# Shaping a minibinder against an Erythrobacter DUF2147 protein

The target, a DUF2147 domain-containing protein from Erythrobacter (possibly just one domain of it): MSKAHGMSKIALAVLAITLPFPASASEDITIARGWRLVDEVETGTCRADIIGNGLFYRISAVGFRSGEPVRYRLTNDAAQEIDGRIPGVEYRLSAREDGTFRQFYIPFIPNRTGGRVTISLTSASCSLQLGFDWRRRSV

The starting binder, 64 residues long: QRSEFMSSEEFKKRRKELRSLLEQMFPEDVDAALDLDDEDDEDQDEIYEEMLAALYEVKDMLNQ

Structure prediction before any mutation:
Amino acid sequence: MSKAHGMSKIALAVLAITLPFPASASEDITIARGWRLVDEVETGTCRADIIGNGLFYRISAVGFRSGEPVRYRLTNDAAQEIDGRIPGVEYRLSAREDGTFRQFYIPFIPNRTGGRVTISLTSASCSLQLGFDWRRRSV
Amino acid sequence: QRSEFMSSEEFKKRRKELRSLLEQMFPEDVDAALDLDDEDDEDQDEIYEEMLAALYEVKDMLNQ
Repeated sequence: MSKAHGMSKIALAVLAITLPFPASASEDITIARGWRLVDEVETGTCRADIIGNGLFYRISAVGFRSGEPVRYRLTNDAAQEIDGRIPGVEYRLSAREDGTFRQFYIPFIPNRTGGRVTISLTSASCSLQLGFDWRRRSV
Repeated sequence: QRSEFMSSEEFKKRRKELRSLLEQMFPEDVDAALDLDDEDDEDQDEIYEEMLAALYEVKDMLNQ
């Protein structure tokens, strides 16, 4: 039902104001810090975005063909000097049957306080590139 | 792959595992990390598994 018109979500159909239900409540996890949009891009029929909360970042995209191969490349420039390795990873993944894609990433690198992550999604259908800056506060 | 083979108890275990590991590694961020806007229950088990996988990767890197 119920906020302005229903505190339980649902087929919004209606809310009208009063709140009705009793859905078995899942725990309400309220927090000081939420997820926010940090980047988005659209190319042709595909679109991608990243939301993040400072620790986790979710990379999402839509508009791929069902199940098609997607090359997922990620670089984190804070990793550039770790043991001389290339600072990123590349995976060959697949879009889901509904043409969507999702991956989670935590950008923290030992002894680094921040950096920039760049992500590239490439398939036969589209090519998307986006990224974000991150900082590690305390801890 | 889909949550239809997971009971409500398995869902609670996975969320609990994620929360426990977050409390151990990133106590300031636990509640924020678990407050994702996607509310479809059927997808949440997959989401928690994916978040756990990312968290275990970082745990290995940071505990060296």

The site was largely hydrophobic. The target's Trp35, Leu55, Phe56 and Phe104 formed its centre, with a loop from Ile106 to Pro110 on one side and Arg96 and Arg102 on the other. The binder covered it with three helices and their connecting loops.

All structures and binding effects here were computed, and none was measured experimentally. Each variant was built on the best design so far and compared with it. Mutations always refer to the binder.

## The loops around the short helix

The first variant combined F26H, E28A and D38T. The binder's Phe26 had rested against the target's Leu55 and Phe108, Glu28 had grazed Ser138 and Val139, and Asp38 had no lasting contact. It was predicted to bind far worse, with no reliable placement on the target. Histidine is smaller and more polar than phenylalanine, and may have suited those greasy partners poorly.

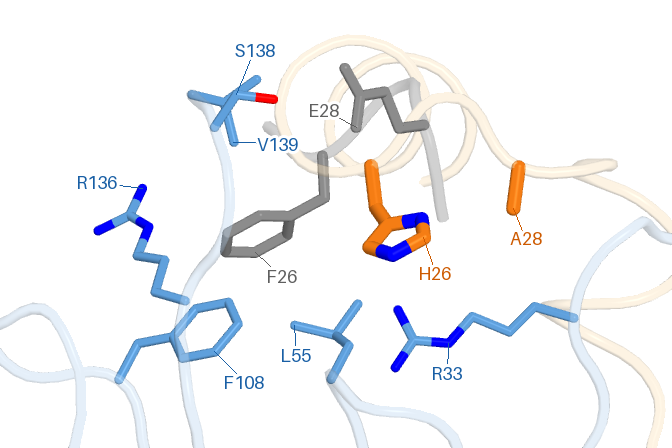
F26H and E28A overlaid on the earlier pose near the target's Leu55, Phe108, Ser138 and Val139, with old side chains gray, new ones orange and target residues blue. Dashes in these pictures mark polar contacts in a single prediction; the text goes by what most predictions agree on, which may be fewer bonds.

Next came E28Y, D31L and L36V. Of the original residues, only Leu36 had been well engaged, leaning on the target's Trp35 and Phe104. The set was computed to be strongly unfavorable. Its binding mode was too uncertain to read, so the contacts offered no explanation.

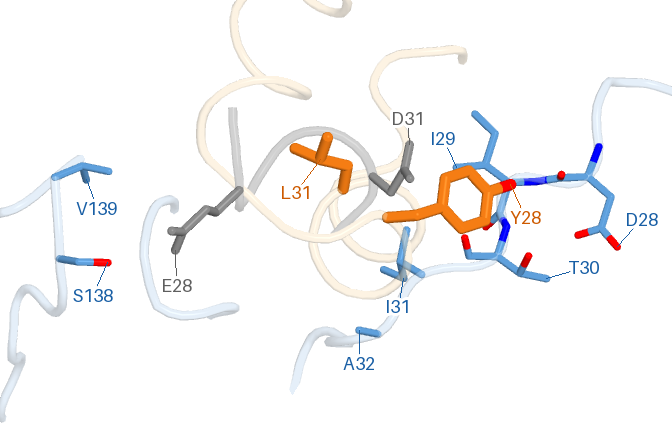
E28Y and D31L overlaid on the earlier pose near the target's Asp28 to Ala32, Ser138 and Val139.

## Helix 1 and the aromatic patch

L22F, D31E, D35Q and E50W were tried together. Leu22 had touched the target's Phe56, Asp31 had been free, and Asp35 had brushed Ile29 and Trp35. Glu50 had formed a salt bridge with Arg102 while lying against Phe104. This variant came out far behind in the prediction and found no convincing pose. Tryptophan cannot replace glutamate's charge pairing, which was one plausible cost.

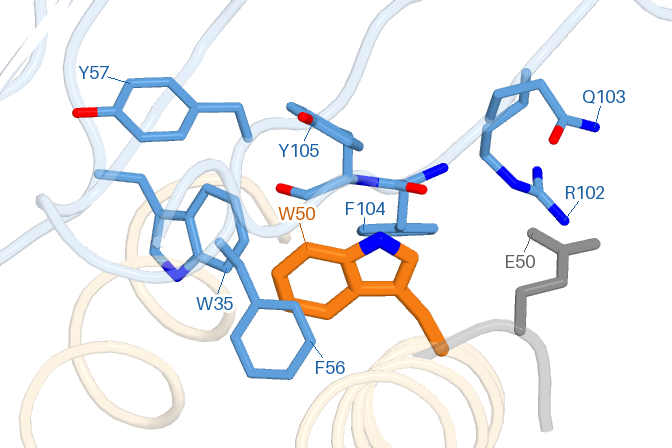
E50W overlaid on the earlier pose beside the target's Arg102 and Phe104.

Another variant paired L22W with D31H and L36A, changing both the leucine on the target's Phe56 and the one on Trp35 and Phe104. It was expected to be a much weaker binder. In a different pose, Trp22 reached Phe56, Phe104, Tyr105 and Ile106, His31 hydrogen-bonded to Tyr72, and Ala36 lost touch with the target. The bulky tryptophan may have forced the move, and its wider reach did not mean a better fit.

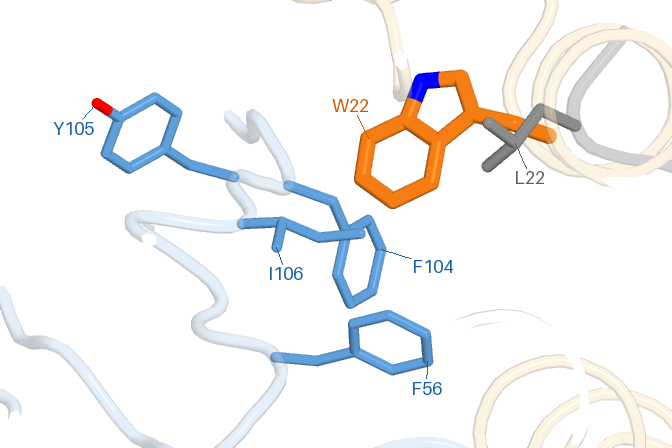
L22W with the old binder overlaid on the new pose, among the target's Phe56, Phe104, Tyr105 and Ile106.

## Helix 2 and its surroundings

D31R and L34I altered positions with no regular target partner, while V58R replaced a valine that sat on the target's Ile106. The predicted binding was far worse. The binder again docked differently, with Ile34 against Leu55, Arg31 unengaged, and Arg58 hydrogen-bonded to the backbone of Ile106 and Phe108. Those bonds may not have repaid the cost of bringing a charge into hydrophobic surroundings.

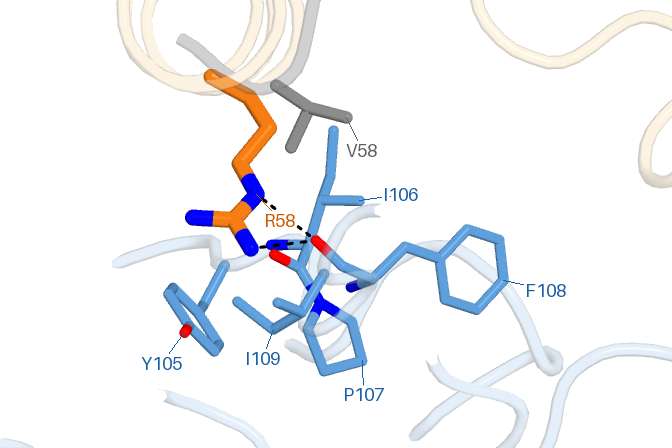
V58R beside the target's Tyr105 to Ile109.

In the R19K, E28Y and L36R variant, Arg19 had made no persistent contact, Glu28 had skimmed the target's Ser138 and Val139, and Leu36 had covered Trp35 and Phe104. It fell far behind in the prediction, without a trustworthy pose. Arginine at 36 may have been difficult to bury where leucine had fitted.

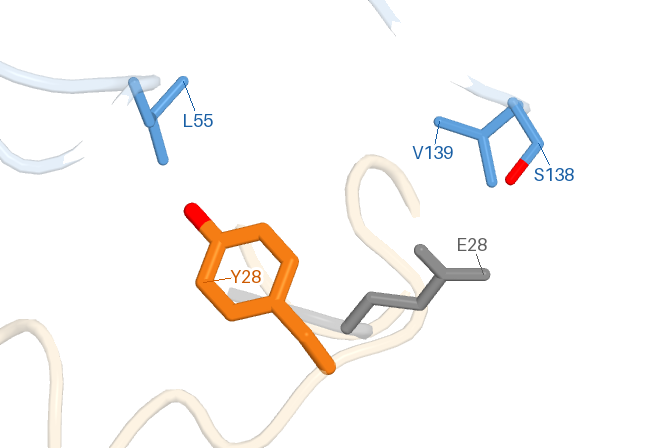
E28Y overlaid on the earlier pose near the target's Leu55, Ser138 and Val139.

R15E, F26S and D35N changed an unengaged arginine, the ring on the target's Leu55 and Phe108, and the aspartate near Ile29 and Trp35. The combination was computed to be highly unfavorable, and its position on the target was unresolved. Serine would have left most of the ring's space empty, a possible reason for the loss.

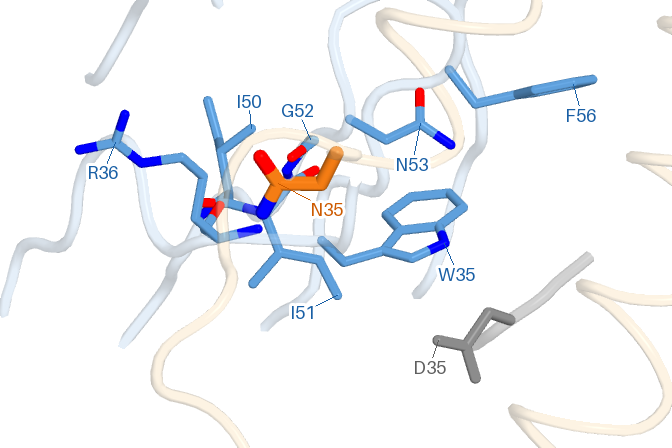
D35N overlaid on the earlier pose near the target's Trp35, Asn53 and Phe56.

D31L and L34Y then enlarged the hydrophobic surface at two noncontacting positions, alongside M61I, where methionine had lain across the target's Ile109 and Pro110. A much weaker binder was expected from this set. No dependable complex emerged, leaving the cause unclear.

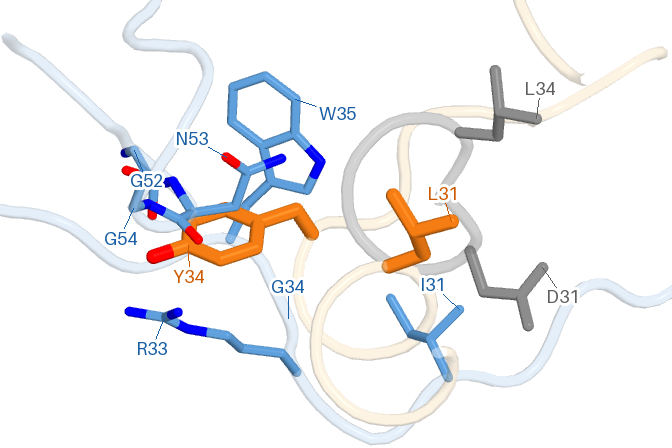
L34Y and D31L overlaid on the earlier pose near the target's Ile31, Arg33, Trp35 and Asn53.

## The centre of the interface

L22V, E50H and M51Q all fell in the middle of the site. Leu22 had met the target's Phe56, Glu50 had paired with Arg102, and Met51 had nestled among Trp35, Phe56 and Phe104. The variant was predicted to bind far worse and could not be placed with confidence. Putting a polar amide among aromatic rings while removing a salt bridge probably hurt on both fronts.

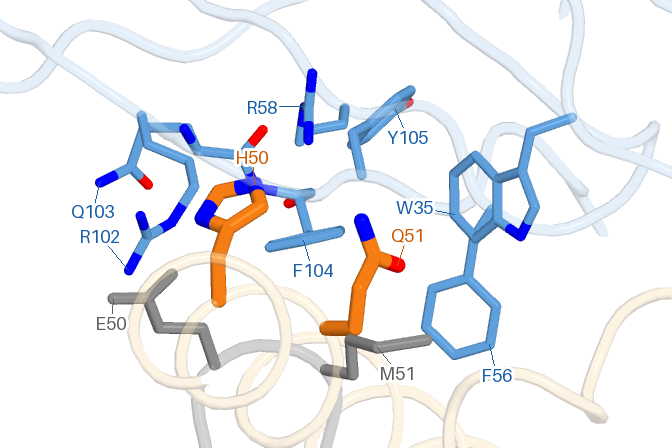
M51Q and E50H overlaid on the earlier pose near the target's Trp35, Phe56, Arg102 and Phe104.

The next set was L22A, F26L, D35L and V58M. The original side chains had touched, respectively, the target's Phe56, Leu55 with Phe108, Ile29 with Trp35 (lightly), and Ile106. The prediction put it far behind, with no clear docking arrangement. Every replacement was nonpolar, which suggested that size and shape mattered as well as greasiness.

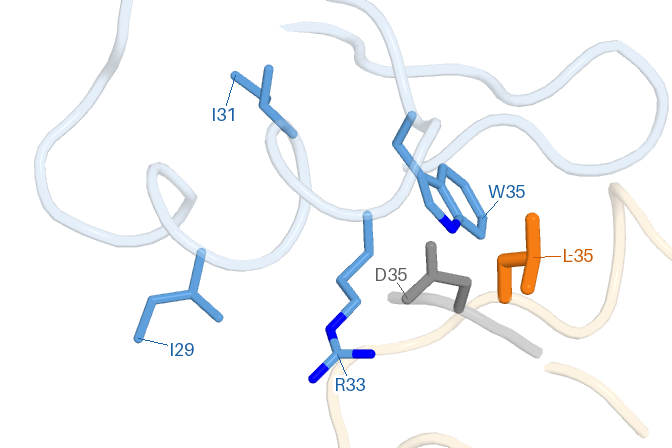
D35L near the target's Ile29, Ile31, Arg33 and Trp35.

## The long helix and the Ile106 loop

F26Y was combined with I47V, A54D and E57K. Phe26 had contacted the target's Leu55 and Phe108, Ile47 had lain on Arg102 and Phe104, Ala54 had fitted against Phe104 and Ile106, and Glu57 had just reached Tyr91. These mutations were computed to be very unfavorable, and gave no credible pose. Aspartate at 54 was a likely offender, bringing charge into a snug nonpolar spot.

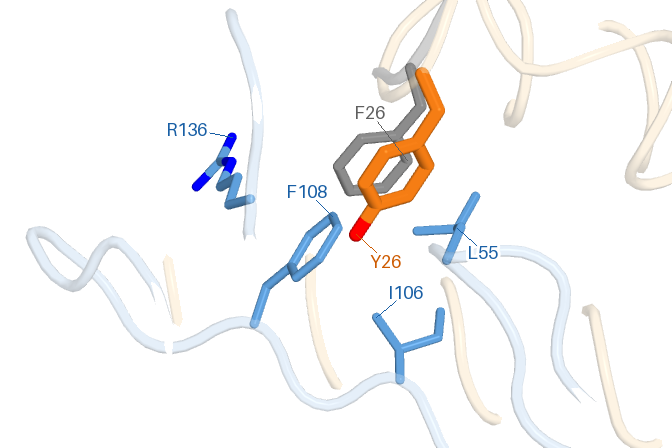
F26Y overlaid on the earlier pose near the target's Leu55, Ile106 and Phe108.

L36V and D38G came with V58Y and M61F. Leu36 had rested on the target's Trp35 and Phe104, Asp38 had been free, Val58 had touched Ile106, and Met61 had covered Ile109 and Pro110. This variant was predicted to bind better and became the best design so far, so all four mutations were carried forward.

Tyr58 lay against Ile106 and Phe108 and hydrogen-bonded to the Phe108 backbone, while Phe61 met Ile82 and Ile109. Val36 only grazed Trp35, Gly38 stayed clear, and the binder's Ala32 lost its backbone hydrogen bond to Asn53. The new rings plausibly outweighed those losses, though no mutation was tested alone. Unlike the earlier arginine, tyrosine could supply a hydrogen bond without a charge.

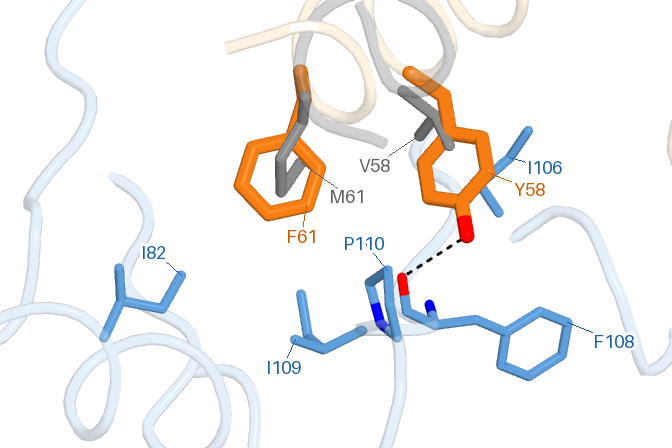
M61F and V58Y with the old binder overlaid on the new pose, beside the target's Ile82, Ile106, Phe108, Ile109 and Pro110.

On that new background came E50D, A54N and Y58F. Glu50 now bridged the target's Arg96 and Arg102, Ala54 sat on Phe104, and Tyr58 held the Ile106 loop. The result was expected to be a far weaker binder, and its pose was indeterminate. A shorter acid, a larger polar residue at 54 and a missing hydroxyl could each have contributed.

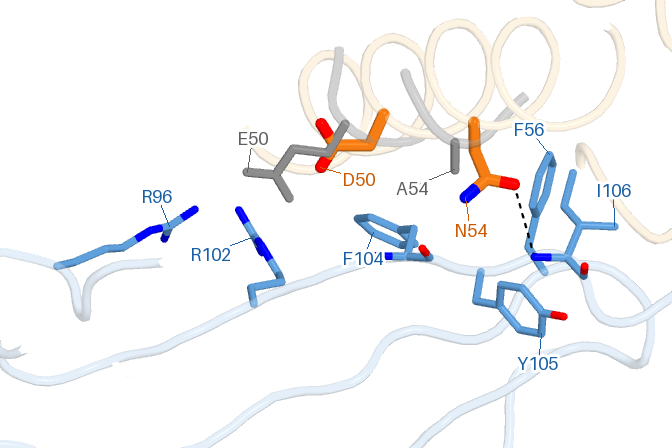
A54N and E50D near the target's Arg96, Arg102, Phe104 and Ile106.

Y58F was also tried with I47M, M51L and E57V. Ile47 had touched the target's Phe104, Met51 both Phe56 and Phe104, and Glu57 the edge of Tyr91, while Tyr58 had bonded to the Phe108 backbone. This variant came out far behind in the prediction.

The pose shifted, bringing Val57 close to Pro87 and the binder's Asp29 against Ile31. Met47, Leu51 and Phe58 kept their hydrophobic partners, but the hydrogen bond to Phe108 was gone. That pointed to tyrosine's hydroxyl, although the other mutations may have shared the blame.

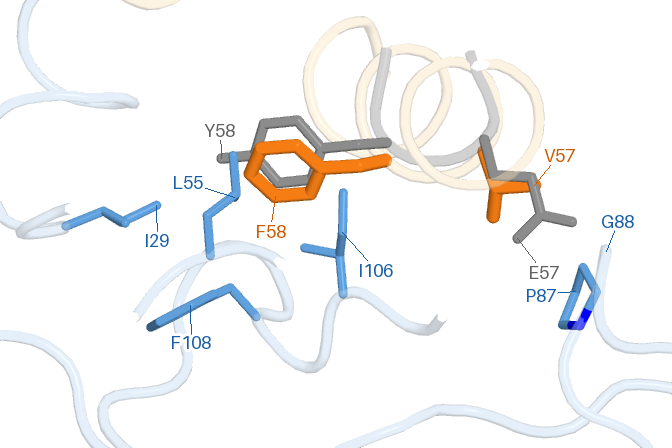
Y58F and E57V with the old binder overlaid on the new pose, near the target's Pro87, Ile106 and Phe108.

## The rim of the interface

D29W, E46D and Y58L replaced an aspartate that brushed the target's Leu55, a glutamate paired with Arg96 and Arg102, and the tyrosine on Ile106 and Phe108. They were computed to be strongly unfavorable, with no settled binding mode. Leucine offered neither ring nor hydroxyl, and the shorter Asp46 may have struggled to reach the arginines.

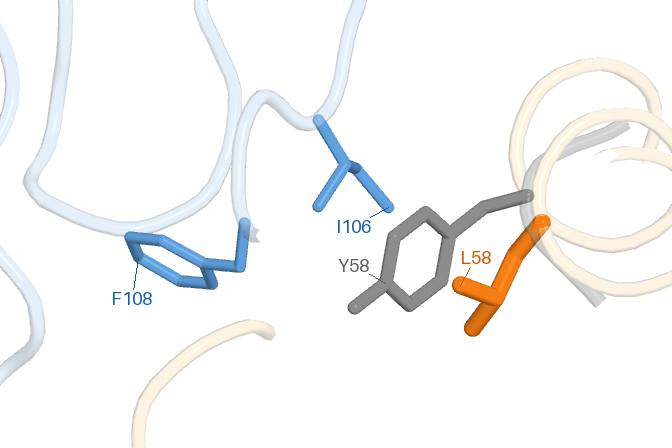
Y58L overlaid on the earlier pose beside the target's Ile106 and Phe108.

S8K, A32K and D43E involved residues with little hold on the target: only Ala32 had touched it, lightly, at Asn53. The variant came out ahead in the prediction, and all three mutations were kept in the best design so far.

Glu43 formed a salt bridge with the target's Arg102, Lys8 remained away from the interface, and Lys32 still only grazed Asn53. The pose shifted, and the binder's Phe26 lost contact with Phe108. Glutamate's extra reach was a plausible source of the gain, but the lysines may also have helped.

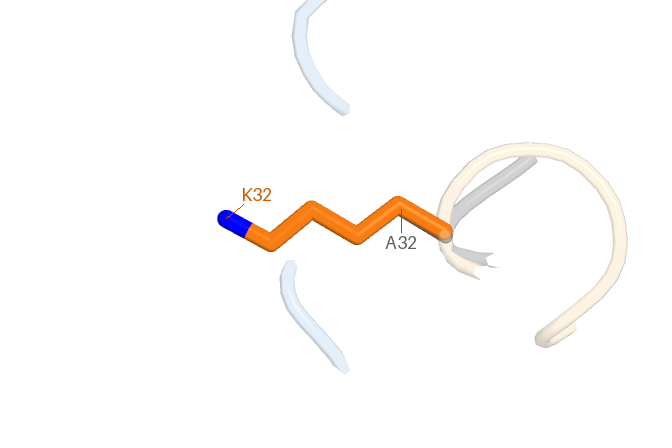
A32K with the old binder overlaid on the new pose, with no target residue near enough to be drawn.

A33V, V36A, A53G and F61Q were made on that design. Ala33 had sat against the target's Phe56, Val36 had brushed Trp35, Ala53 had been uninvolved, and Phe61 had rested on Ile109. The variant was predicted to bind worse and was not kept.

Val33 retained Phe56, but Ala36 lost contact and Gln61 only skimmed Phe108 and Ile109. A shifted pose brought the binder's Phe26 onto Phe108, Asp29 onto Leu55 and Met51 onto Trp35. It also broke the Glu43 salt bridge, the Tyr58 hydrogen bond and a backbone hydrogen bond from the binder's Asp35 to Trp35. Losing the ring at 61 may have loosened that end, and glycine may have destabilized the helix.

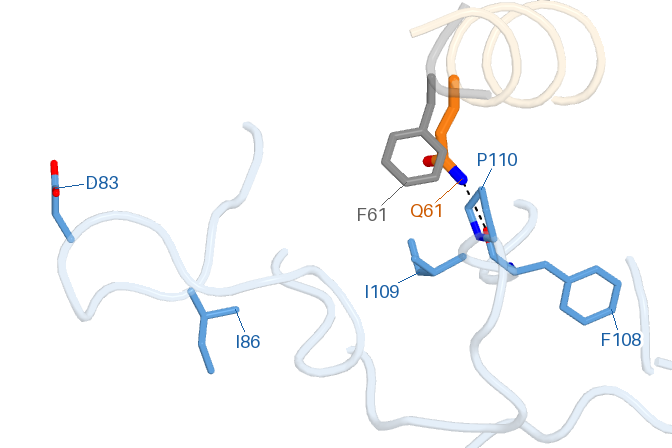
F61Q near the target's Phe108, Ile109 and Pro110.

## What this target wants from a binder

The best design overall carried S8K, A32K, L36V, D38G, D43E, V58Y and M61F. It was predicted to bind far better than the start, with a confidently modelled interface.

Its sequence: QRSEFMSKEEFKKRRKELRSLLEQMFPEDVDKALDVDGEDDEEQDEIYEEMLAALYEYKDFLNQ

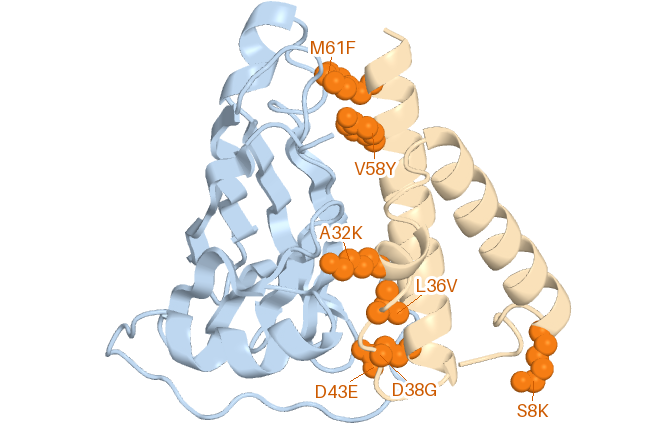
The final complex, with the target pale blue, the binder pale orange and the side chains that differ from the start as orange spheres.

The predictions favored a closely fitted hydrophobic centre. The binder's Leu22, Ala33 and Met51 covered the target's Phe56, Phe26 met Leu55, and Ile47, Met51 and the small Ala54 lay on Phe104. Along the target's Ile106 loop, they favored tyrosine at 58, for both its ring and its hydrogen bond to the Phe108 backbone, followed by Phe61 on Ile109 and Leu62 on Pro110.

At the rim, the predictions favored acids facing the target's arginines: Glu50 with Arg96 and Arg102, Glu43 with Arg102, and Asp29 with Arg137. Glu57 also hydrogen-bonded to Tyr91, and the binder's Asp35 made a backbone hydrogen bond with Trp35.

Because mutations always came in groups, the warnings apply to patterns more than to single residues. The predictions favored avoiding polar or charged replacements at 26, 51 and 54, large size changes at 22, shorter acids at 46 or 50, and any loss of the tyrosine at 58.